A binding site built from helices presents greasy and charged side chains side by side, and a binder has to cover the first kind without stranding the second. The DUF732 domain-containing protein from Mycobacterium posed that problem for a nanobody. Every structure and binding effect described here was computed, not measured.

Target sequence: MKTFTMIPRAVFVVLASFLSVSSMTPPLARAEGTACESRGFDLATCDQYFLDDLRKRGVPFTDPGAAIRIGHGTADYLTQHPTMKGITAIANRLIKDNSNVNFTVQNAVNFIKVSAHYYGPPGLEEQLEAAAS

Starting nanobody: QVQLQESGGGLVQAGGSLRLSCAASAALSRFGFVGWYRQAPGKERAAAAAAVKDEPIFAADSVKGRFTISRDNAKNTVYLQMNSLKPEDTAVYYCAADSFSSLGGPYWGQGTQVTVSS

The predicted pose of the binder on its target:
């Protein structure tokens, strides 16, 4: 059995930024919450949709909790770095950290897309597309 | 629906070069991810080279230094420059494009045959 054992250090750095009180005047993206929650779903439902979409796209994972944490971290990092370099850095990190399960370039792109779709603020997907185009 | 059409495949001697083209029916600028995949006889389709915008993000170890992916959004075309070709490069080559703003992709071409003779 192959496992999803990624520990992305860049993702952990992005997660720490949520603890700042100065974030009370944050980029509008953070103040709006996730795109999934803005569509009226609670976070537990969003987590299930995120995992279901990863499974549909063949993205390997064995620890759902880890996949969810990394998904949030991916979306948070890209919210702060909605650039071609940000996309490339996350994709390269996902492939490198998951070589033990042959994480493909398509797995990385799918993980980025699904993370942004559910856990990014509204508008992140469009920002990533603009930056990557 | 987006259509991709590959061209430029054919028969080439080992050590030779080919340039594959992939024409898109929609504005290629809508697709941040582009990739070239290949399927050799008896094998599963695998990525050979991929890019985000103009930045290569992946090349298979077997093609590093020999294959270069690029795009020209003004011509709505993705390219694969293949140099120093080997018989092992014989495969059907597929173009793929995907959008970060939609879960609908990826979109695939029909494939073009590359045959490298020794």
């Amino acid at each position: 059995m192959k496992t999803f054992t990624m520990i992305p250090r860049a993702v952990f750095v992005v997660l720490a930024s949520f603890l700042s009180v100065s974030s009370m005047t944050p980029p509008l993206a953070r103040a709006e919450g996730t795109a999934c929650e803005s569509r009226g779903f609670d976070l537990a439902t969003c987590d299930q949709y995120f995992l279901d979409d990863l499974r549909k796209r063949g993205v390997p994972f064995t620890d759902p909790g880890a996949a969810i944490r990394i998904g949030h971290g991916t979306a948070d990092y890209l919210t702060q770095h909605p650039t071609m370099k940000g996309i490339t850095a996350i994709a390269n990190r996902l492939i490198k950290d998951n070589s033990n399960v042959n994480f493909t370039v398509q797995n990385a792109v799918n993980f980025i897309k699904v993370s942004a779709h559910y856990y990014g603020p509204p508008g992140l997907e469009e920002q990533l597309e603009a930056a990557a185009s | 629906q987006v259509q991709l059409q590959e061209s430029g495949g054919g028969l080439v001697q080992a050590g030779g070069s080919l340039r594959l083209s992939c024409a898109a029916s929609a504005a290629l600028s809508r697709f941040g991810f582009v990739g070239w995949y290949r399927q050799a006889p008896g094998k599963e389709r695998a990525a050979a080279a991929a890019a985000v915008k103009d930045e290569p993000i992946f090349a298979a170890d077997s093609v590093k230094g020999r294959f270069t992916i690029s795009r020209d959004n003004a011509k709505n075309t993705v390219y694969l420059q293949m140099n120093s070709l080997k018989p092992e490069d014989t495969a059907v080559y597929y173009c793929a494009a995907d959008s970060f703003s939609s879960l609908g992709g990826p979109y695939w071409g029909q494939g073009t045959q590359v045959t490298v003779s020794s």

Numbering runs sequentially along each chain, with no antibody scheme. Each candidate was compared with its parent, the best design up to that point.

## Candidate 1: Moving the acids

The opening candidate was Asp54Asn + Asp98Glu + Gly104Asp. Only Asp98 had held steady contacts, a hydrogen bond to target Gln106 and a salt bridge to target Lys113. It ranked higher and became the parent. Glu98 kept both links, and Asp104 added a backbone hydrogen bond to Lys113. Better engagement of that lysine may explain the gain, though no mutation was isolated.

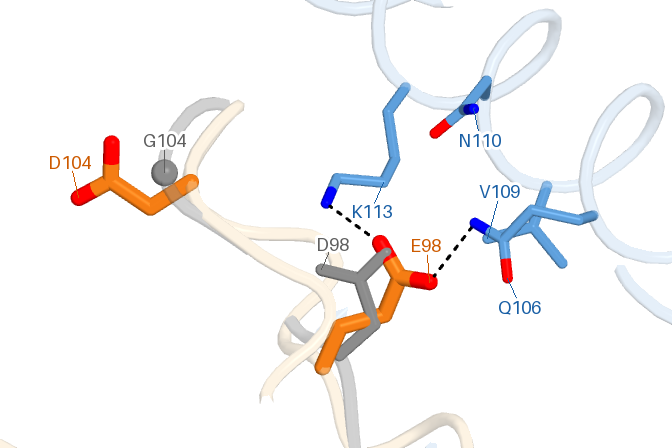
Asp98Glu and Gly104Asp near target Gln106 and Lys113, with old side chains gray, new ones orange and target residues blue. Here and below, any dashes link polar atoms that lie close in one sampled model; the text goes by what most predictions agree on, which may be fewer bonds.

## Candidate 2: Two phenylalanines

In Phe58Tyr + Phe100Leu, the first ring had rested on target Val105, and the second among target Ile87, Val109, Ile112, Leu128 and Ala132. The pair was predicted to be harmful. Tyr58 kept its contact, but Leu100 reached only Ile87 of that hydrophobic group, suggesting an underfilled pocket.

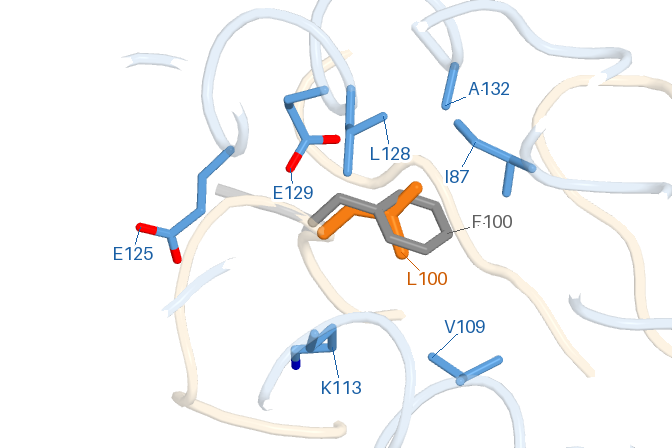
Phe100Leu among target Ile87, Val109 and Leu128.

## Candidate 3: Polar to greasy

Lys53Ile + Glu55Tyr + Ser99Val replaced two neighbors of target Met84 and a serine hydrogen-bonded to target Glu129. It ranked far lower. Valine had no hydroxyl for that bond, and backbone links to target Glu129, Ala132 and Ser133 also vanished, probably loosening this edge.

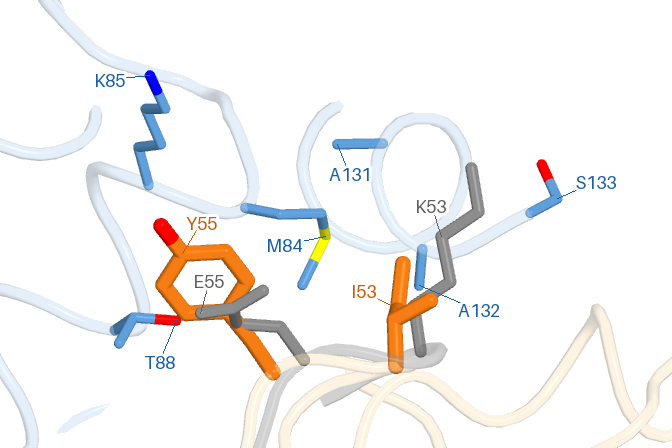
Lys53Ile and Glu55Tyr beside target Met84, Thr88 and Ala132.

## Candidate 4: Glycine and threonine

Next came Lys53Gly + Ser102Thr. Lys53 had touched target Met84, Ala132 and Ser133, while Ser102 made a backbone hydrogen bond to target Lys113. This was a better predicted binder and became the new parent. Gly53 preserved a backbone bond with Ala132, Thr102 kept its own bond, and binder Ser101 gained one to target Glu129. The lysine side chain was apparently dispensable, but either mutation could have supplied the benefit.

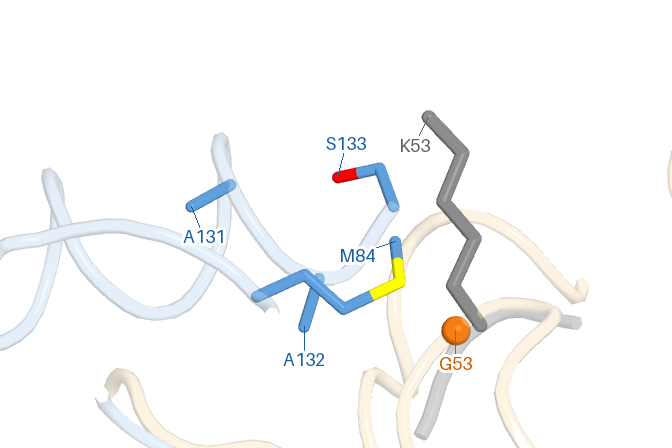
Lys53Gly beside target Met84, Ala132 and Ser133.

## Candidate 5: Around a glutamate

Gly32Leu + Ser99Lys enlarged two residues that hydrogen-bonded to target Glu129. The candidate was predicted to bind much more weakly. Both bonds disappeared, and the lysine formed no salt bridge in return. Leu32 met target Met84 and Ala132, perhaps crowding the nearby backbone links, two of which were lost.

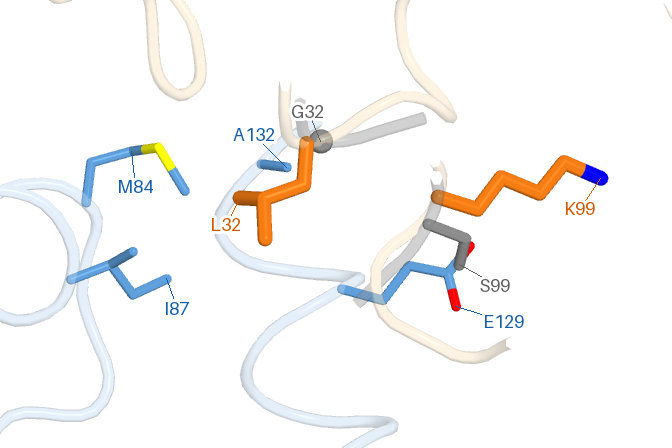
Gly32Leu and Ser99Lys near target Met84, Glu129 and Ala132.

## Candidate 6: Aromatics in CDR3

Leu103Tyr + Asp104Trp altered a leucine lying against target Arg57, Lys113, Val114 and His117, and an aspartate with a backbone bond to Lys113. It ranked lower. Tyr103 gained a hydrogen bond to target Asp53 but stopped packing against Lys113 and Val114, while Trp104 kept the backbone bond. Poorer fit or the lost negative charge may have been responsible.

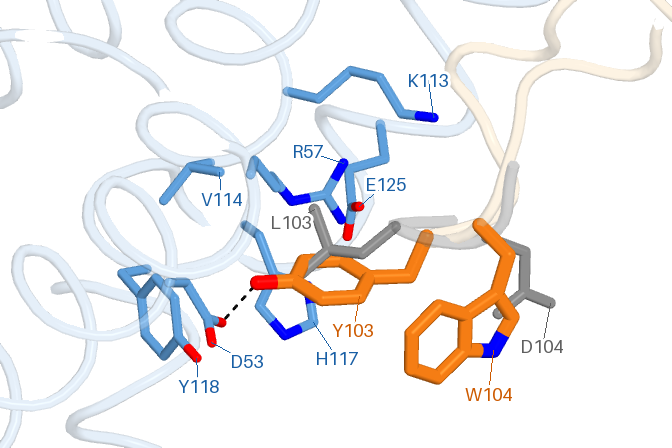
Leu103Tyr and Asp104Trp near target Asp53, Arg57, Lys113 and His117.

## Candidate 7: A lysine and two isoleucines

Phe33Lys + Thr102Ile + Leu103Ile changed a ring covering target Val105 and Val109, plus two partners of target Lys113. The trio was predicted to be very harmful, and no reliable bound arrangement emerged. Placing a charge against two valines was one plausible cause.

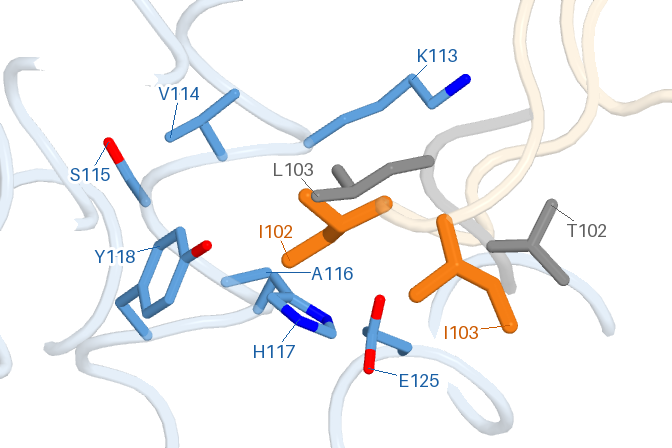
Thr102Ile and Leu103Ile overlaid on the parent's pose near target Lys113, Val114 and His117.

## Candidate 8: The CDR2 turn

Before Asn54Val + Glu55Trp, the asparagine had grazed target Met84, and the glutamate had touched target Met84 and Thr88. The pair was predicted to be harmless but offered no gain, so the parent stayed. Both new side chains leaned on Met84, suggesting that extra hydrophobic surface there earned little.

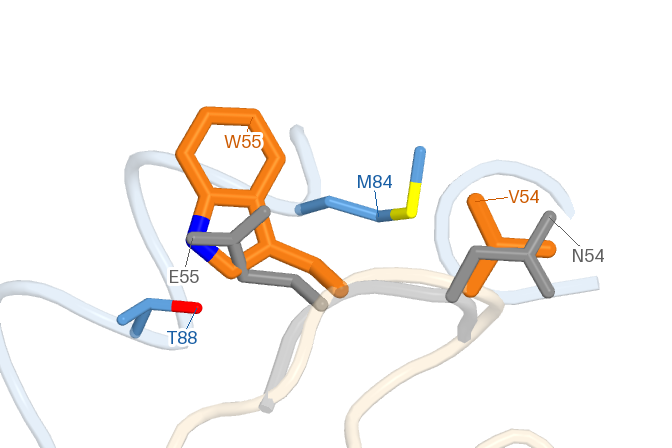
Asn54Val and Glu55Trp beside target Met84 and Thr88.

## Candidate 9: Three hydrophobic positions

Ile57Asp + Phe58Ser + Phe100Pro replaced two residues on target Val105 and the ring in the pocket by target Ile87. It ranked far lower and could not be placed with confidence. Lost hydrophobic bulk was a likely reason, and proline also lacks a backbone hydrogen bond donor.

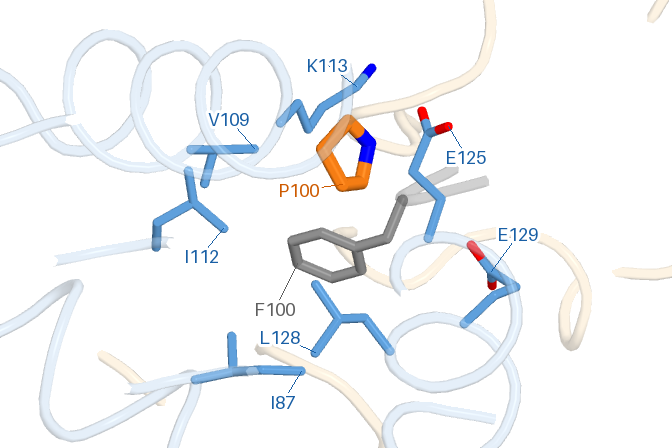
Phe100Pro superimposed on the parent's pose among target Ile87, Ile112 and Leu128.

## Candidate 10: One mutation per loop

Ser29Ile + Ile57Gly + Phe100His involved a backbone link to target Ser133, packing against target Thr88 and Val105, and the pocket ring. The result was a far poorer predicted binder with an uncertain placement. Polar histidine may have been an inadequate stand-in for phenylalanine, though glycine also removed a packing side chain.

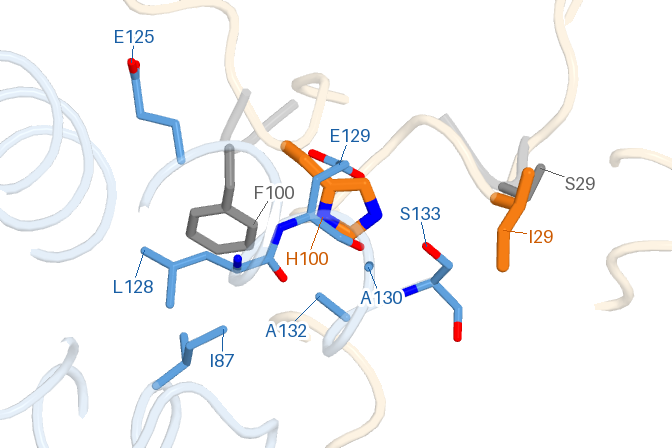
Phe100His and Ser29Ile overlaid on the parent's pose near target Ile87, Leu128 and Ser133.

## Candidate 11: Positive charges

In Ala50Met + Ser101Arg + Thr102Lys, the old residues had contacted target Val105, Glu129 and Lys113, respectively. Predicted binding was weaker. Met50 stayed on Val105 and Arg101 found a salt bridge to target Glu126, but positions 101 and 102 lost their backbone bonds. The new ion pair apparently could not repay that loss.

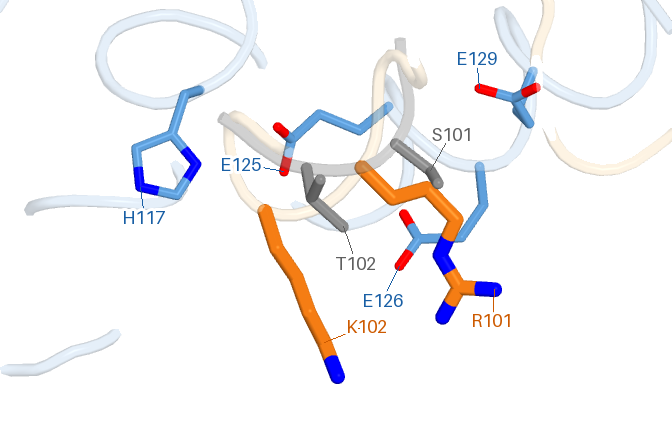
Ser101Arg and Thr102Lys near target Glu125, Glu126 and Glu129.

## Candidate 12: Bulk near a methionine

Gly32Ile + Glu55Tyr changed the glycine bonded to target Glu129 and the glutamate against target Met84 and Thr88. It ranked lower. Both replacements added packing, yet the Glu129 bond went, as did binder Gly53's bond to target Ala132. The same losses had accompanied Gly32Leu, suggesting little room at position 32.

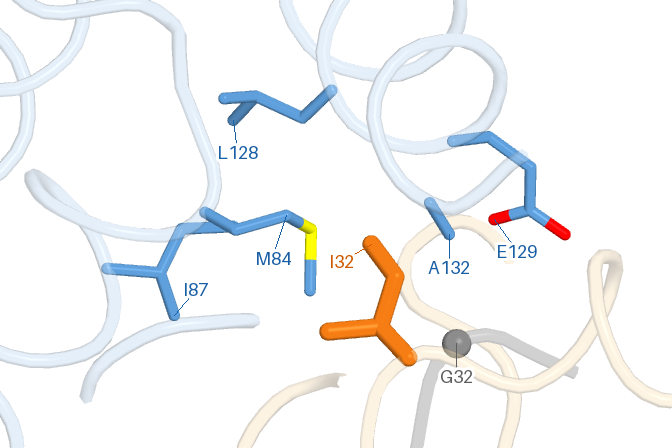
Gly32Ile among target Met84, Ile87, Glu129 and Ala132.

## Candidate 13: Three hydroxyl residues

Ser29Thr + Ser101Thr + Thr102Trp altered residues with backbone bonds to target Ser133, Glu129 and Lys113, in that order. The combination was predicted to be harmful. Thr101 touched target Glu126 and Glu129 but lost its bond, a possible cause. The other two bonds survived, and tryptophan found no extra contact.

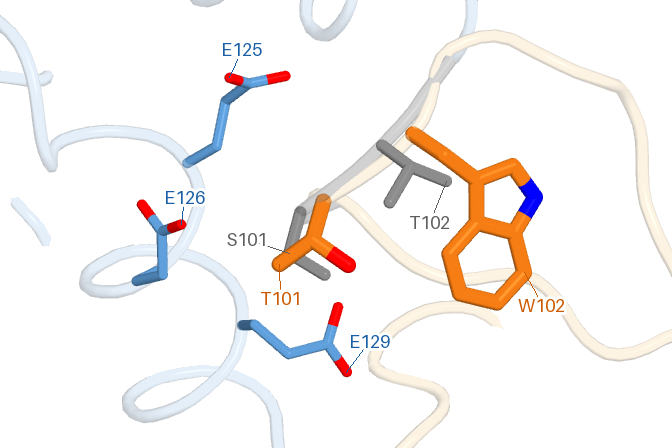
Ser101Thr and Thr102Trp beside target Glu125, Glu126 and Glu129.

## Candidate 14: Glutamine and tyrosine

With Arg30Gln + Phe58Tyr, the residues replaced had brushed target Glu129 and rested on target Val105. The candidate ranked about level, and the parent was retained. Both contacts persisted, although binder Ser101 lost its bond to Glu129, so that bond alone was probably not decisive. Tolerance of Tyr58 also pointed to Phe100Leu as the likelier problem in candidate 2.

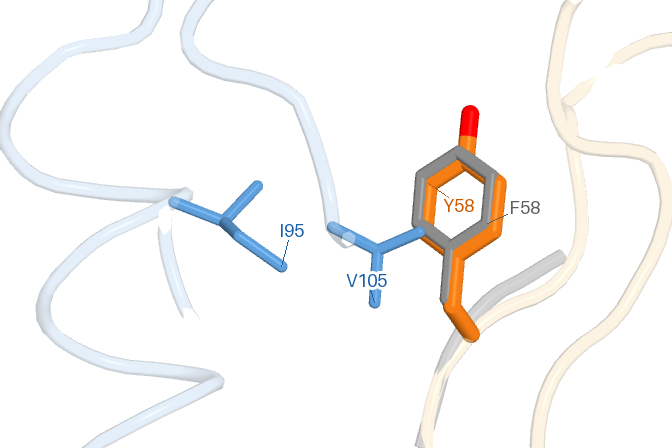
Phe58Tyr near target Ile95 and Val105.

## Candidate 15: Charge and size

Gly53Arg + Glu98Gln + Leu103Phe changed the backbone partner of target Ala132, the salt bridge partner of target Lys113 and the leucine against target Val114. It was predicted to bind far more weakly, with no trustworthy pose. Glutamine cannot form that salt bridge, but the two larger residues may also have mattered.

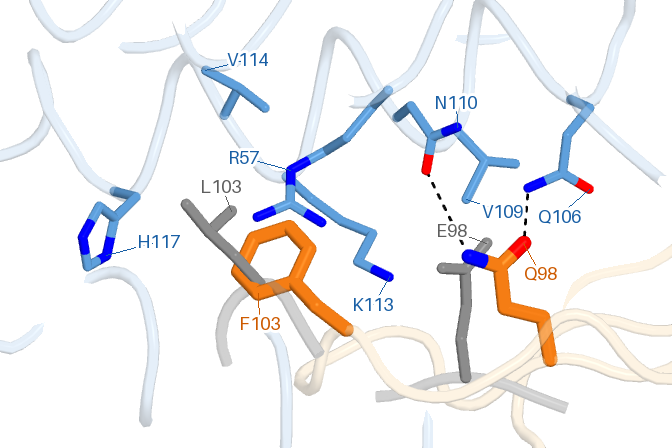
Leu103Phe and Glu98Gln near target Arg57, Gln106, Lys113 and Val114.

## Candidate 16: By the target's tail

Ser29Phe + Phe31Ile + Gly53Arg replaced backbone partners of target Ser133 and Ala132, along with Phe31, which only skimmed target Glu129. This was a poorer predicted binder. Arg53 kept its bond and added contacts, but Phe29 disengaged, and binder Gly32 and Ser101 lost their bonds to Glu129. Those losses seemingly outweighed the additions.

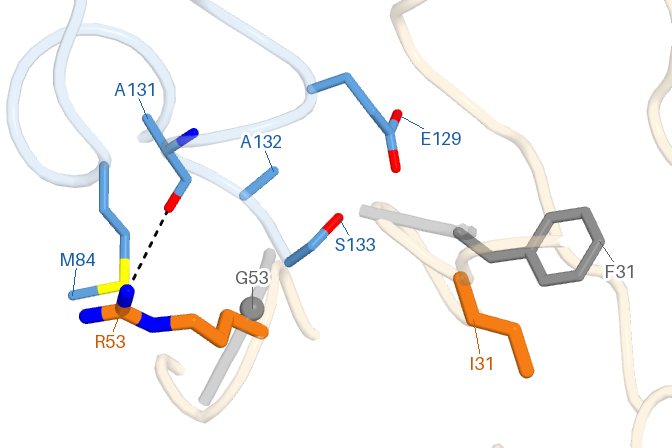
Gly53Arg and Phe31Ile near target Met84, Glu129, Ala132 and Ser133.

## Candidate 17: Relocating a ring

In Phe31Leu + Phe33Gly + Val52Phe, Phe31 had made little contact, Phe33 had covered target Val105 and Val109, and Val52 had touched target Ile87 and Ala132. It ranked much lower. Phe52 reached target Ile87, Thr88, Ala91 and Val109, while positions 31 and 33 held nothing steadily. The new ring apparently could not replace Phe33.

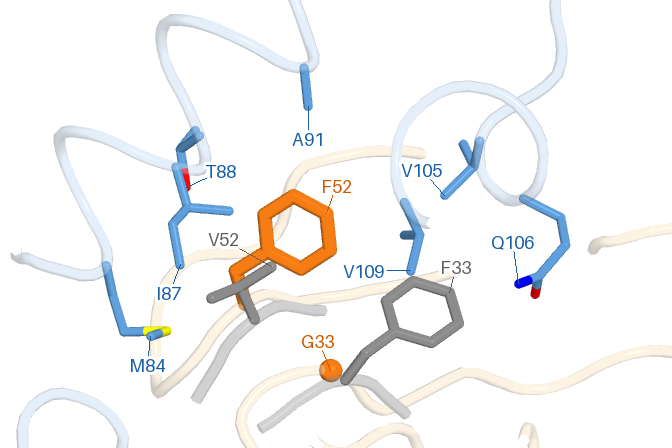
Val52Phe and Phe33Gly among target Ile87, Ala91, Val105 and Val109.

## Candidate 18: Arginine and asparagine

Phe100Arg + Ser101Asn exchanged the pocket ring and its neighbor, both linked by backbone bonds to target Glu129. The pair was predicted to be severely harmful. No dependable pose was found, but a charged side chain would likely suit the hydrophobic pocket badly.

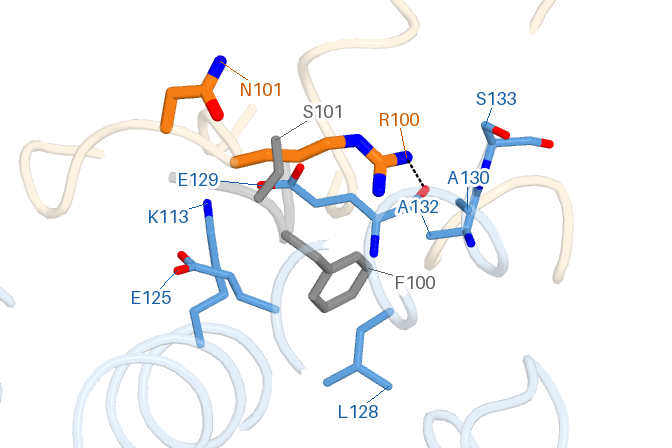
Phe100Arg and Ser101Asn laid over the parent's pose near target Leu128, Glu129 and Ala132.

## What the predictions favor

Candidate 4 was the best overall, carrying Lys53Gly + Asp54Asn + Asp98Glu + Ser102Thr + Gly104Asp. It ranked higher than the start, and its interface was predicted with confidence.

Final nanobody: QVQLQESGGGLVQAGGSLRLSCAASAALSRFGFVGWYRQAPGKERAAAAAAVGNEPIFAADSVKGRFTISRDNAKNTVYLQMNSLKPEDTAVYYCAAESFSTLDGPYWGQGTQVTVSS

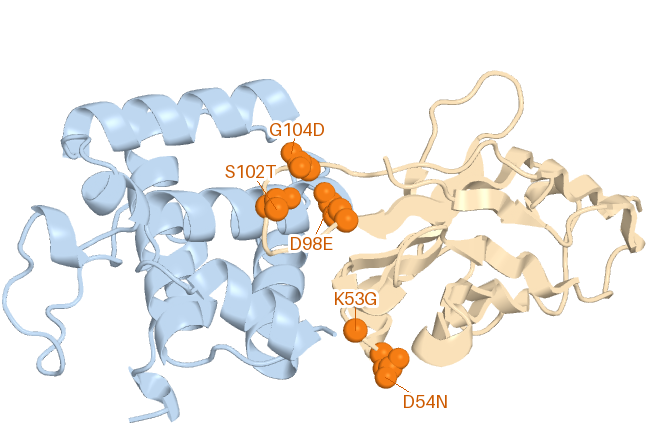
The final complex, with the target pale blue, the binder pale orange and side chains that differ from the start as orange spheres.

The predictions favored a hydrophobic core of binder Phe100 in the pocket lined by target Ile87, Ile112 and Leu128, with Phe33 over target Val105 and Val109, and Leu103 against target Val114 and His117. Binder Ile57 and an aromatic residue at 58 extended the cover over Val105.

Around that core, they favored acidic residues at binder positions 98 and 104 near target Lys113. Small residues at 29, 32, 53, 99, 101 and 102 maintained hydrogen bonds, mostly involving backbone, to target Lys113, Glu129, Ala132 and Ser133. Binder positions 30, 54 and 55 appeared more forgiving.

Because mutations came in groups, these preferences remain inferences. The predictions argued against shrinking or charging the core rings, enlarging Gly32, and adding side-chain contacts at the expense of the backbone hydrogen bond network.